Researcher: The target is a ParB/Sulfiredoxin domain-containing protein from Anaerolineae: MLSLVTRRRPHLLPLDELARNIQPDQVAYLGLQDVPLKNIVGSAGRHRDYTQRFSPCVSDERSKERWRLIYTLAVSGAGFPPIEVYQWGDDYFVQNGHHRVSVAAHLGWSVIQAHVTLLPAPFPANVLFTQQLH

The starting antibody Fv is: VH: QVQLQQSGAELVRPGTSVKVSCKASGYTLSDYDYQWIKQRPGQGLEWIGVIDPDDDLSDYNANFKGKATLTADKSSSIVYMQLSSLTSDDSAVYFCARDDDDGDNVAAYWGQGTTLTVSS VL: DVVMTQTPLSLPVSLGDQASISCSSSQSLLSSNGNTYLHWYLQKPGQSPKLLIYKVSNRASGVPDRFSGSGSGTYFTLKISRVEAEDLGVYFCSQSSSTTDTFGGGTKLEIK

Predicted complex (target, then binder):
């Protein structure tokens, strides 16, 4: 459901608004993974800064220079460090590395390396209640 | 509430290094950019540079390249500025500042300042 | 580097006066994204600077409406419609349109 809704929105989904009740002891680090770019739908704190295609909404001169530097790293073979994401259900939300995702999307990459932290499944109590009541 | 708490005053000798800390509280460190600004008495404000913890990238005023190094520790919610090869010209108050919520490249919230005295 | 020039260096006033501070830049502060990254700060004695106005005319949270900013391109003005004792201190303009931010030299607002 979230993936279908986010494909039509101009900005990234806001994880902190969607998953506001998660406690620090409810998360699990899953390690380094290749994450499909098509499943990266939102952000943990910069959702207003990017479109759903990870284009910056407003580019100033400093942001453009940072983007170009990251692009140069990606194409020169030096590479860039893995990003950091939260996984929530089947979707991923960027914690760190928004420009890296933006560059990867521009280059047409299908995956990006990420440190993945798994969150509790979306609406676990609501889903259980709904199934039991119907 | 946005708070930036800087480390205490430093009295150091020429030729040494110092590391000033700036602890963010009330929000996630990596959601914003952080600037560092120098103020010598009677000399106004001088921009040192900015760090974006999202990408661990820094931009520096040319006058501070090689002098200042900006780093961020996301797990502790602290940004750092290290000043190297200290001289008396480095004696000043140093401020950290956070950008506003919209990323307008503005020093919207300021730390209390850290006084550095370089004395032989 | 973009040079920021403030005038006057010192502005003596009586409480209740209107005050006007000018800031000029060595090049246009209009960005290709349509924003003009010109900001104003107040530093009271013994305190850190505080943001007053960002992007020419936007008041920061908690800033009284007696403060107003205007201007475009290379020339900008901060006005205080009725100076109060809490308004005394040093005012700085700054620009963040380039990759290196720069500040004006400051204007000291003081009781004459």
């Amino acid at each position: 459901m979230l993936s279908l809704v986010t494909r039509r929105r101009p900005h990234l989904l806001p994880l902190d608004e969607l998953a506001r009740n998660i406690q620090p002891d409810q998360v699990a680090y899953l390690g380094l993974q290749d994450v499909p770019l098509k499943n990266i739908v939102g952000s943990a704190g910069r959702h207003r800064d990017y479109t759903q295609r990870f284009s910056p909404c407003v580019s100033d001169e400093r942001s453009k220079e940072r983007w170009r530097l990251i692009y140069t790293l990606a194409v020169s073979g030096a590479g860039f460090p893995p990003i950091e994401v939260y996984q929530w259900g089947d979707d991923y939300f960027v914690q760190n590395g928004h420009h890296r995702v933006s560059v990867a999307a521009h280059l047409g990459w299908s995956v990006i390396q990420a440190h993945v932290t798994l969150l509790p499944a979306p609406f676990p109590a609501n889903v259980l209640f709904t199934q039991q009541l119907h | 509430q946005v708070q930036l708490q800087q480390s205490g005053a430093e009295l150091v000798r020429p030729g040494t290094s110092v590391k000033v800390s700036c602890k963010a509280s009330g929000y996630t460190l990596s959601d914003y950019d952080y600037q560092w600004i120098k103020q010598r008495p009677g000399q106004g404000l001088e921009w040192i540079g900015v760090i974006d913890p999202d990408d661990d990238l820094s931009d520096y005023n040319a006058n501070f390249k090689g002098k200042a190094t900006l780093t961020a520790d996301k797990s502790s919610s602290i940004v750092y500025m290290q000043l190297s090869s200290l001289t008396s010209d480095d004696s000043a108050v140093y401020f950290c500042a956070r950008d506003d919520d919209d990323g307008d490249n503005v020093a919207a919230y300021w730390g209390q300042g850290t006084t550095l005295t370089v004395s032989s | 580097d973009v040079v920021m020039t403030q005038t006057p260096l010192s502005l003596p006033v009586s409480l209740g006066d209107q005050a006007s501070i000018s800031c000029s830049s060595s090049q246009s502060l209009l960005s290709s994204n349509g924003n003009t990254y010109l900001h104003w700060y107040l530093q009271k004695p013994g305190q850190s600077p505080k943001l007053l106005i960002y992007k020419v005319s936007n008041r920061a949270s908690g800033v009284p409406d007696r403060f107003s900013g205007s201007g475009s391109g290379t020339y900008f003005t901060l006005k205080i419609s009725r100076v109060e004792a809490e308004d005394l201190g040093v005012y700085f303009c700054s620009q963040s349109s380039s990759t290196t931010d720069t500040f004006g030299g400051g204007t000291k607002l003081e009781i004459k």

Modeller: None of these binders has been made or tested, so every structure and binding effect is a prediction.

Researcher: Numbering sequentially along each chain, the first design changes heavy-chain D to H at position 31 and L to A at position 57, plus light-chain S to L at position 98. What happens?

Modeller: D31 contacts target G45 and R46, L57 rests against target R66, L69 and I70, and S98 grazes target R62. The design ranks far worse and has no reliable pose. Alanine may leave that helical patch uncovered, but any of the mutations could be responsible.

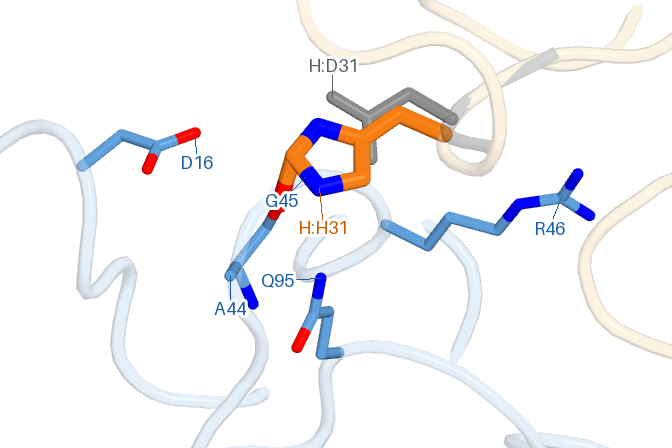
Heavy-chain D to H at position 31 near target G45 and R46, with the old side chain gray, the new orange and target residues blue. Throughout, dashed lines are the polar contacts of just the one model drawn; some don't hold up in repeat predictions, and the text doesn't count them.

Researcher: What about heavy-chain S to T at position 30 and N to T at position 105, with light-chain N to D at position 33?

Modeller: S30 hydrogen-bonds to target R46 and N96, N105 to target D60, and N33 to the target's S59 backbone. Predicted binding is much weaker, with no trustworthy structure to explain why. The starting sequence remains the working design.

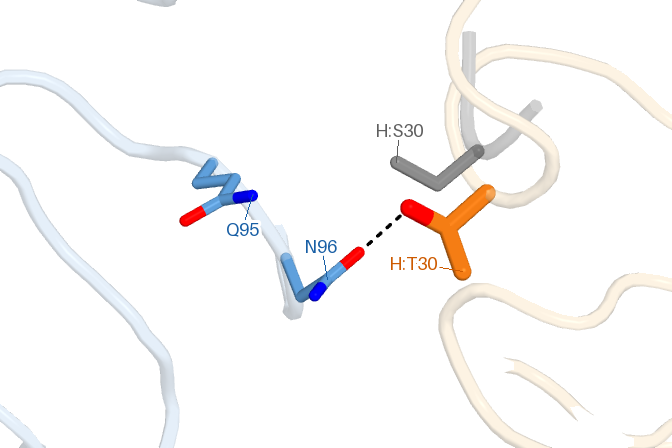
Heavy-chain S to T at position 30, beside target Q95 and N96.

Researcher: And heavy-chain S to T at position 30 and D to E at position 55, with light-chain S to T at position 97?

Modeller: S30 has the bonds just described, and S97 skims target E61. D55, in CDR-H2, touches target I70, hydrogen-bonds to H99 and forms a salt bridge with R100. This ranks better and becomes the working design. E55 keeps the bridge and bonds to the backbone of target H98, H99 and R100. T30 adds packing against target N96, while heavy-chain K74 leaves N96 to pair with target E84. Glutamate's longer reach plausibly helps, though its effect is not isolated.

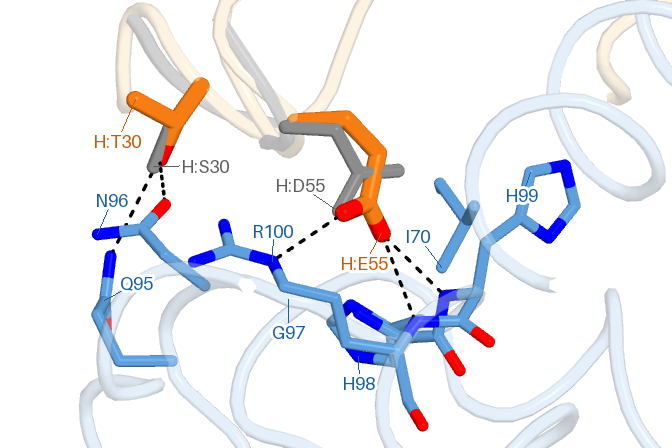
Heavy-chain D to E at position 55 and S to T at position 30, with target I70, N96, H99 and R100.

Researcher: What does heavy-chain T to S at position 30 do alone?

Modeller: T30, in CDR-H1, bonds to target R46 and N96 and leans on the latter. The reversion is predicted to bind more tightly and is carried forward. Serine keeps both bonds and loses the packing, so the contacts don't explain the gain. The previous improvement probably came from the other mutations.

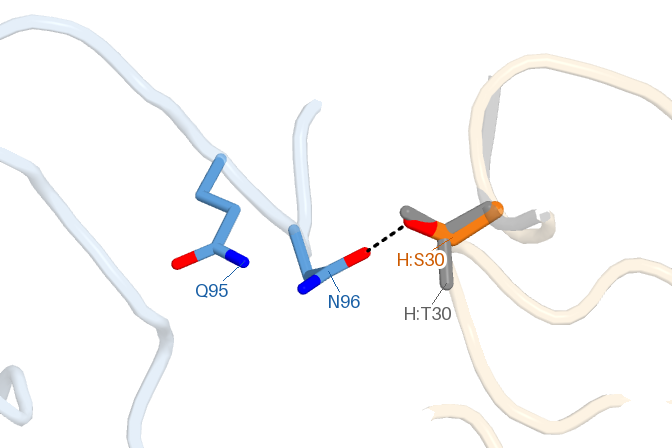
Heavy-chain T to S at position 30, beside target Q95 and N96.

Researcher: How about light-chain S to F at position 98?

Modeller: This CDR-L3 serine only brushes target R62. The ranking is about the same, and serine stays. Phenylalanine hardly reaches target E61 and R62, suggesting its bulk has little to engage.

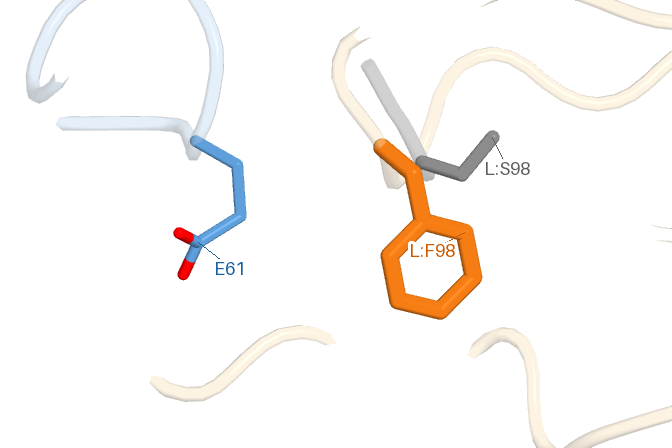
Light-chain S to F at position 98, near target E61.

Researcher: And light-chain D to L at position 101?

Modeller: D101, also in CDR-L3, forms a salt bridge with target R62. The mutation is predicted to destabilize the complex and is dropped. Leucine scarcely meets that arginine, which also loses its packing with heavy-chain W47 and D59. The negative charge probably holds it in place.

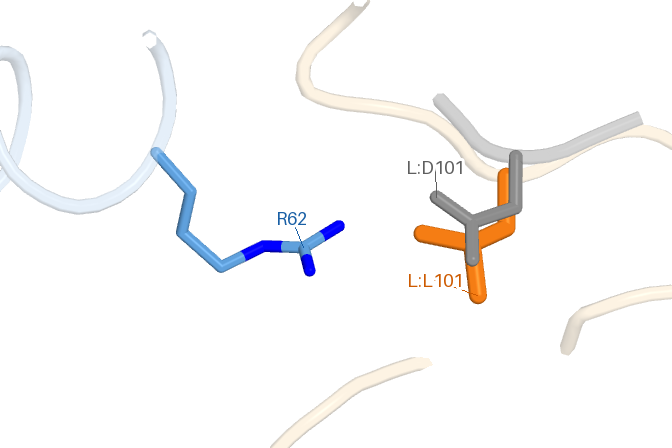
Light-chain D to L at position 101, beside target R62.

Researcher: Suppose the heavy chain takes D to L at position 52, D to Y at position 54 and N to E at position 105?

Modeller: D52 pairs with target R46 and R66. D54 hydrogen-bonds to target G97, H98 and R100, and N105 now to target D60 and R62. The design ranks far worse and is set aside. Its placement is uncertain, but replacing small acids with bulky, uncharged residues likely suits this basic surface poorly.

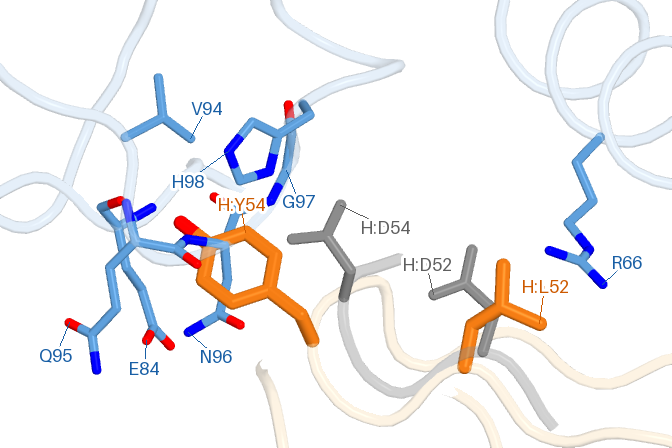
Heavy-chain D to Y at position 54 and D to L at position 52, overlaid on the earlier pose near target R66, G97 and H98.

Researcher: What of heavy-chain D to S at position 54, with light-chain N to G at position 33 and D to V at position 101?

Modeller: D54 makes those hydrogen bonds, N33 contacts target V58 and S59, and D101 pairs with target R62. Much weaker binding is predicted, so the working design stands. No dependable pose emerges. Losing the charge at light-chain 101 may contribute, as the leucine result suggests.

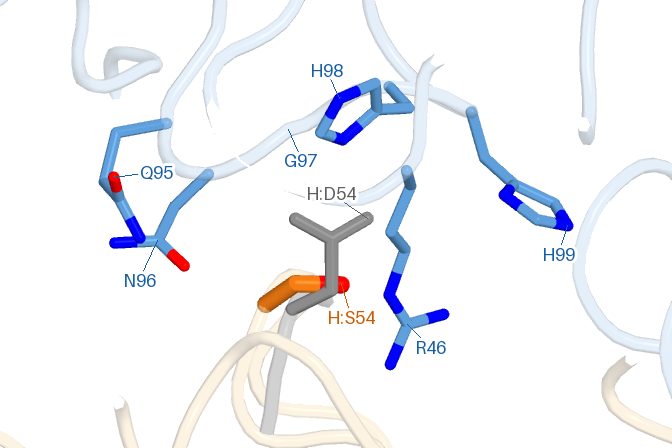
Heavy-chain D to S at position 54, among target R46, N96, G97 and H98.

Researcher: And heavy-chain N to V at position 105, with light-chain S to T at position 98 and T to S at position 99?

Modeller: N105, in CDR-H3, bonds to target D60 and R62, and S98 grazes the latter. T99 sits against target E61 and E65, its backbone bonding to R62. This ranks far worse and is discarded. V105 and T98 make no lasting target contact, S99 hydrogen-bonds to target E65, and other packing around target D60 and R62 is lost. The new bond apparently cannot offset these losses.

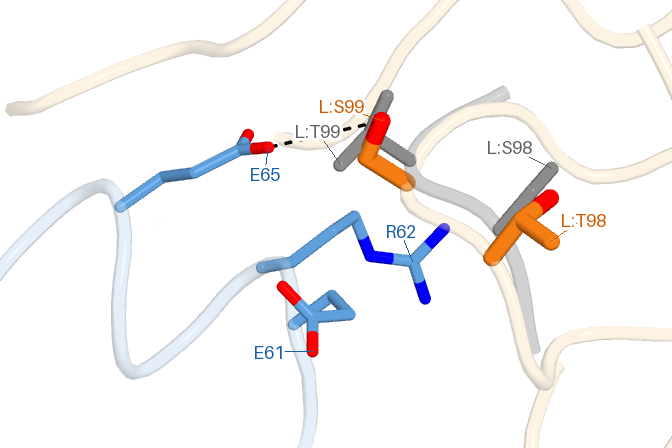
Light-chain T to S at position 99 and S to T at position 98, with target E61, R62 and E65.

Researcher: What follows from heavy-chain D to Q at position 54?

Modeller: Besides its hydrogen bonds, D54 nestles against target R46, N96 and H98. This single mutation is predicted to destabilize the complex greatly, so aspartate stays. Glutamine still bonds to target G97, H98 and R100 and reaches Q95, but the packing disappears. The site seems to need aspartate's compact shape, its charge, or both.

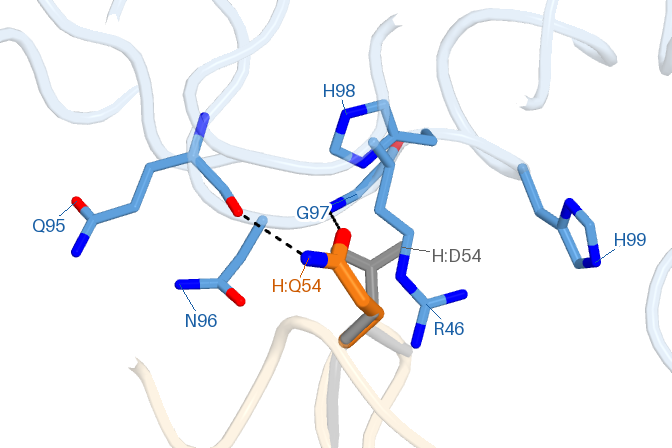
Heavy-chain D to Q at position 54, among target R46, Q95, G97 and H98.

Researcher: And light-chain S to G at position 98?

Modeller: S98 has only its glancing contact with target R62. Predicted binding is essentially unchanged, and the working design is retained. Glycine, like phenylalanine, just skims target E61 and R62, so side-chain size seems to matter little here.

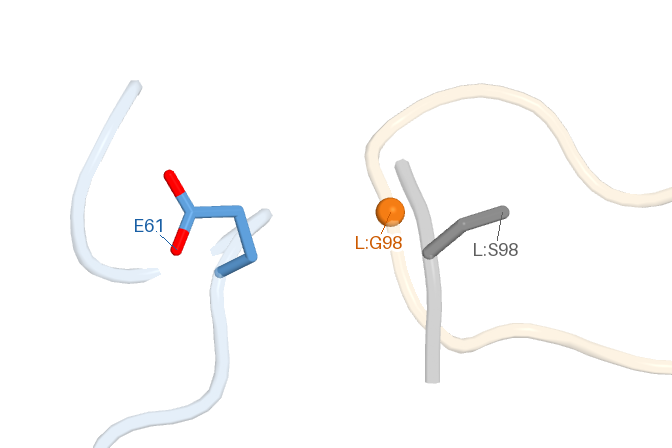
Light-chain S to G at position 98, near target E61.

Researcher: How do heavy-chain D to V at position 31, D to N at position 33 and N to G at position 105 fare?

Modeller: D31 lies against target G45, D33 forms salt bridges with target R46 and R66, and N105 bonds to target D60 and R62. The combination ranks far worse and is not kept. It has no credible pose. Asparagine preserves D33's shape without its charge, one possible cause among several.

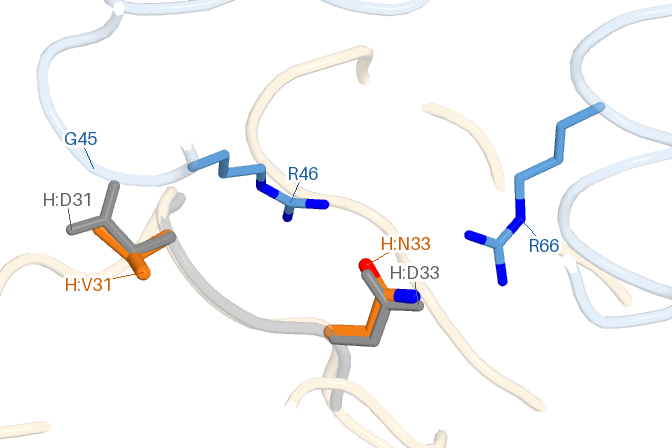
Heavy-chain D to V at position 31 and D to N at position 33, overlaid on the earlier pose near target G45, R46 and R66.

Researcher: What about heavy-chain L to W at position 57?

Modeller: L57, in CDR-H2, covers target R66, L69 and I70. The design is predicted to bind more weakly, so leucine remains. Tryptophan lies against target R62 and R66 and gives up L69 and I70, perhaps because its ring fits that hydrophobic patch poorly.

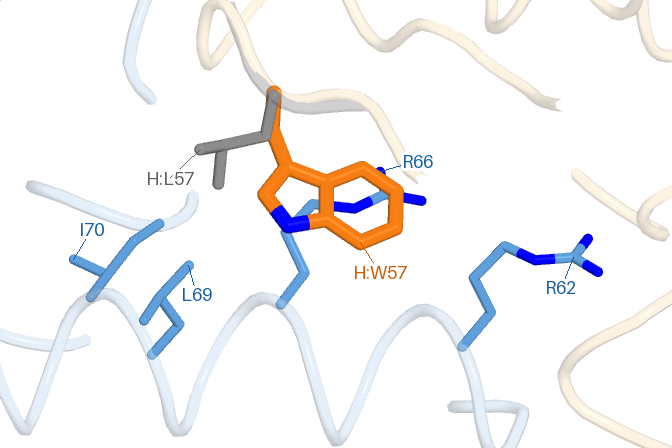
Heavy-chain L to W at position 57, with target R62, R66, L69 and I70.

Researcher: And heavy-chain D to F at position 31 and D to S at position 54, with light-chain N to D at position 35?

Modeller: D31 touches target G45, D54 bonds around target G97 and H98, and N35 hardly meets target V58. This ranks far worse and is dropped, with no convincing placement. Given the glutamine result, losing D54 is a likely contributor.

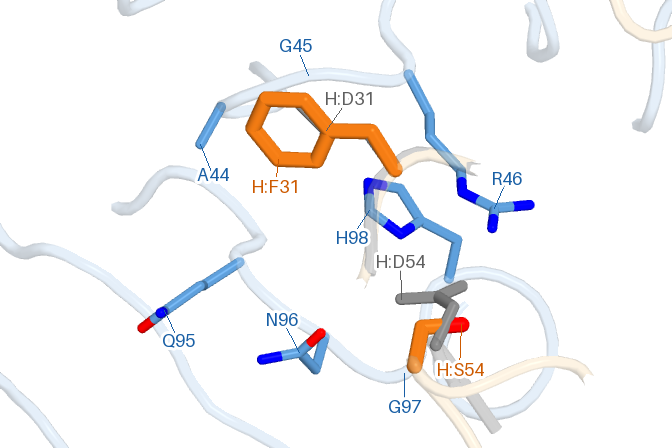
Heavy-chain D to S at position 54 and D to F at position 31, overlaid on the earlier pose near target G45, R46 and H98.

Researcher: What happens with heavy-chain S to T at position 30 and D to Q at position 33, plus light-chain T to G at position 99?

Modeller: S30 bonds to target R46 and N96, D33 bridges target R46 and R66, and T99 contacts target E61, R62 and E65. The mutations are predicted to destabilize the complex severely and are not adopted. The pose is unresolved. Neutralizing D33 is again a suspect, though it never changes alone.

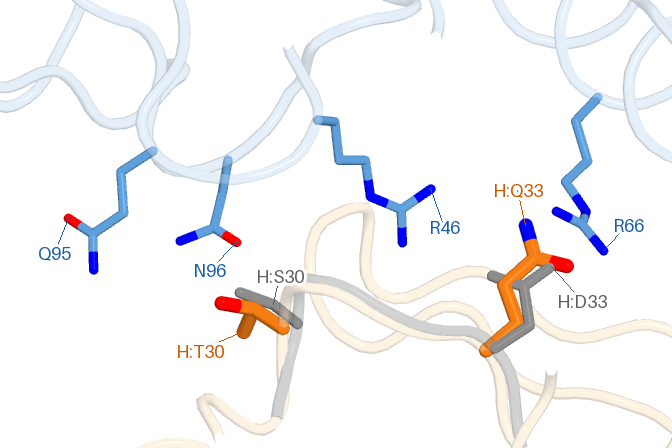
Heavy-chain S to T at position 30 and D to Q at position 33, overlaid on the earlier pose near target R46, R66 and N96.

Researcher: Which design ranks best overall?

Modeller: The one with heavy-chain D to E at position 55 and light-chain S to T at position 97. It ranks better than the start, with a confidently predicted interface: VH: QVQLQQSGAELVRPGTSVKVSCKASGYTLSDYDYQWIKQRPGQGLEWIGVIDPDEDLSDYNANFKGKATLTADKSSSIVYMQLSSLTSDDSAVYFCARDDDDGDNVAAYWGQGTTLTVSS VL: DVVMTQTPLSLPVSLGDQASISCSSSQSLLSSNGNTYLHWYLQKPGQSPKLLIYKVSNRASGVPDRFSGSGSGTYFTLKISRVEAEDLGVYFCSQSTSTTDTFGGGTKLEIK

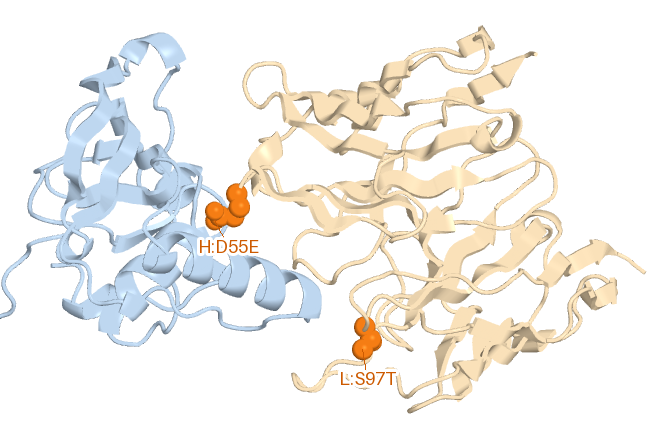
The final complex, with the target pale blue, the binder pale orange and side chains that differ from the start as orange spheres.

Researcher: What does this target want from a binder?

Modeller: The predictions favor acids facing its arginines: heavy-chain D33 and D52 at target R46 and R66, and light-chain D101 at target R62. Where the target's helix begins at H98, they favor a short aspartate at heavy-chain 54 and probably the longer glutamate at 55, although that mutation is never separated from light-chain T97.

They also prefer leucine to tryptophan at heavy-chain 57, over target L69 and I70, and serine to threonine at heavy-chain 30. Polar heavy-chain N105 and light-chain T99 look worth keeping, on evidence from combined mutations only, while light-chain 98 tolerates both phenylalanine and glycine. For tighter predicted binding, avoid neutralizing the interface acids or trading snug packing for bulk.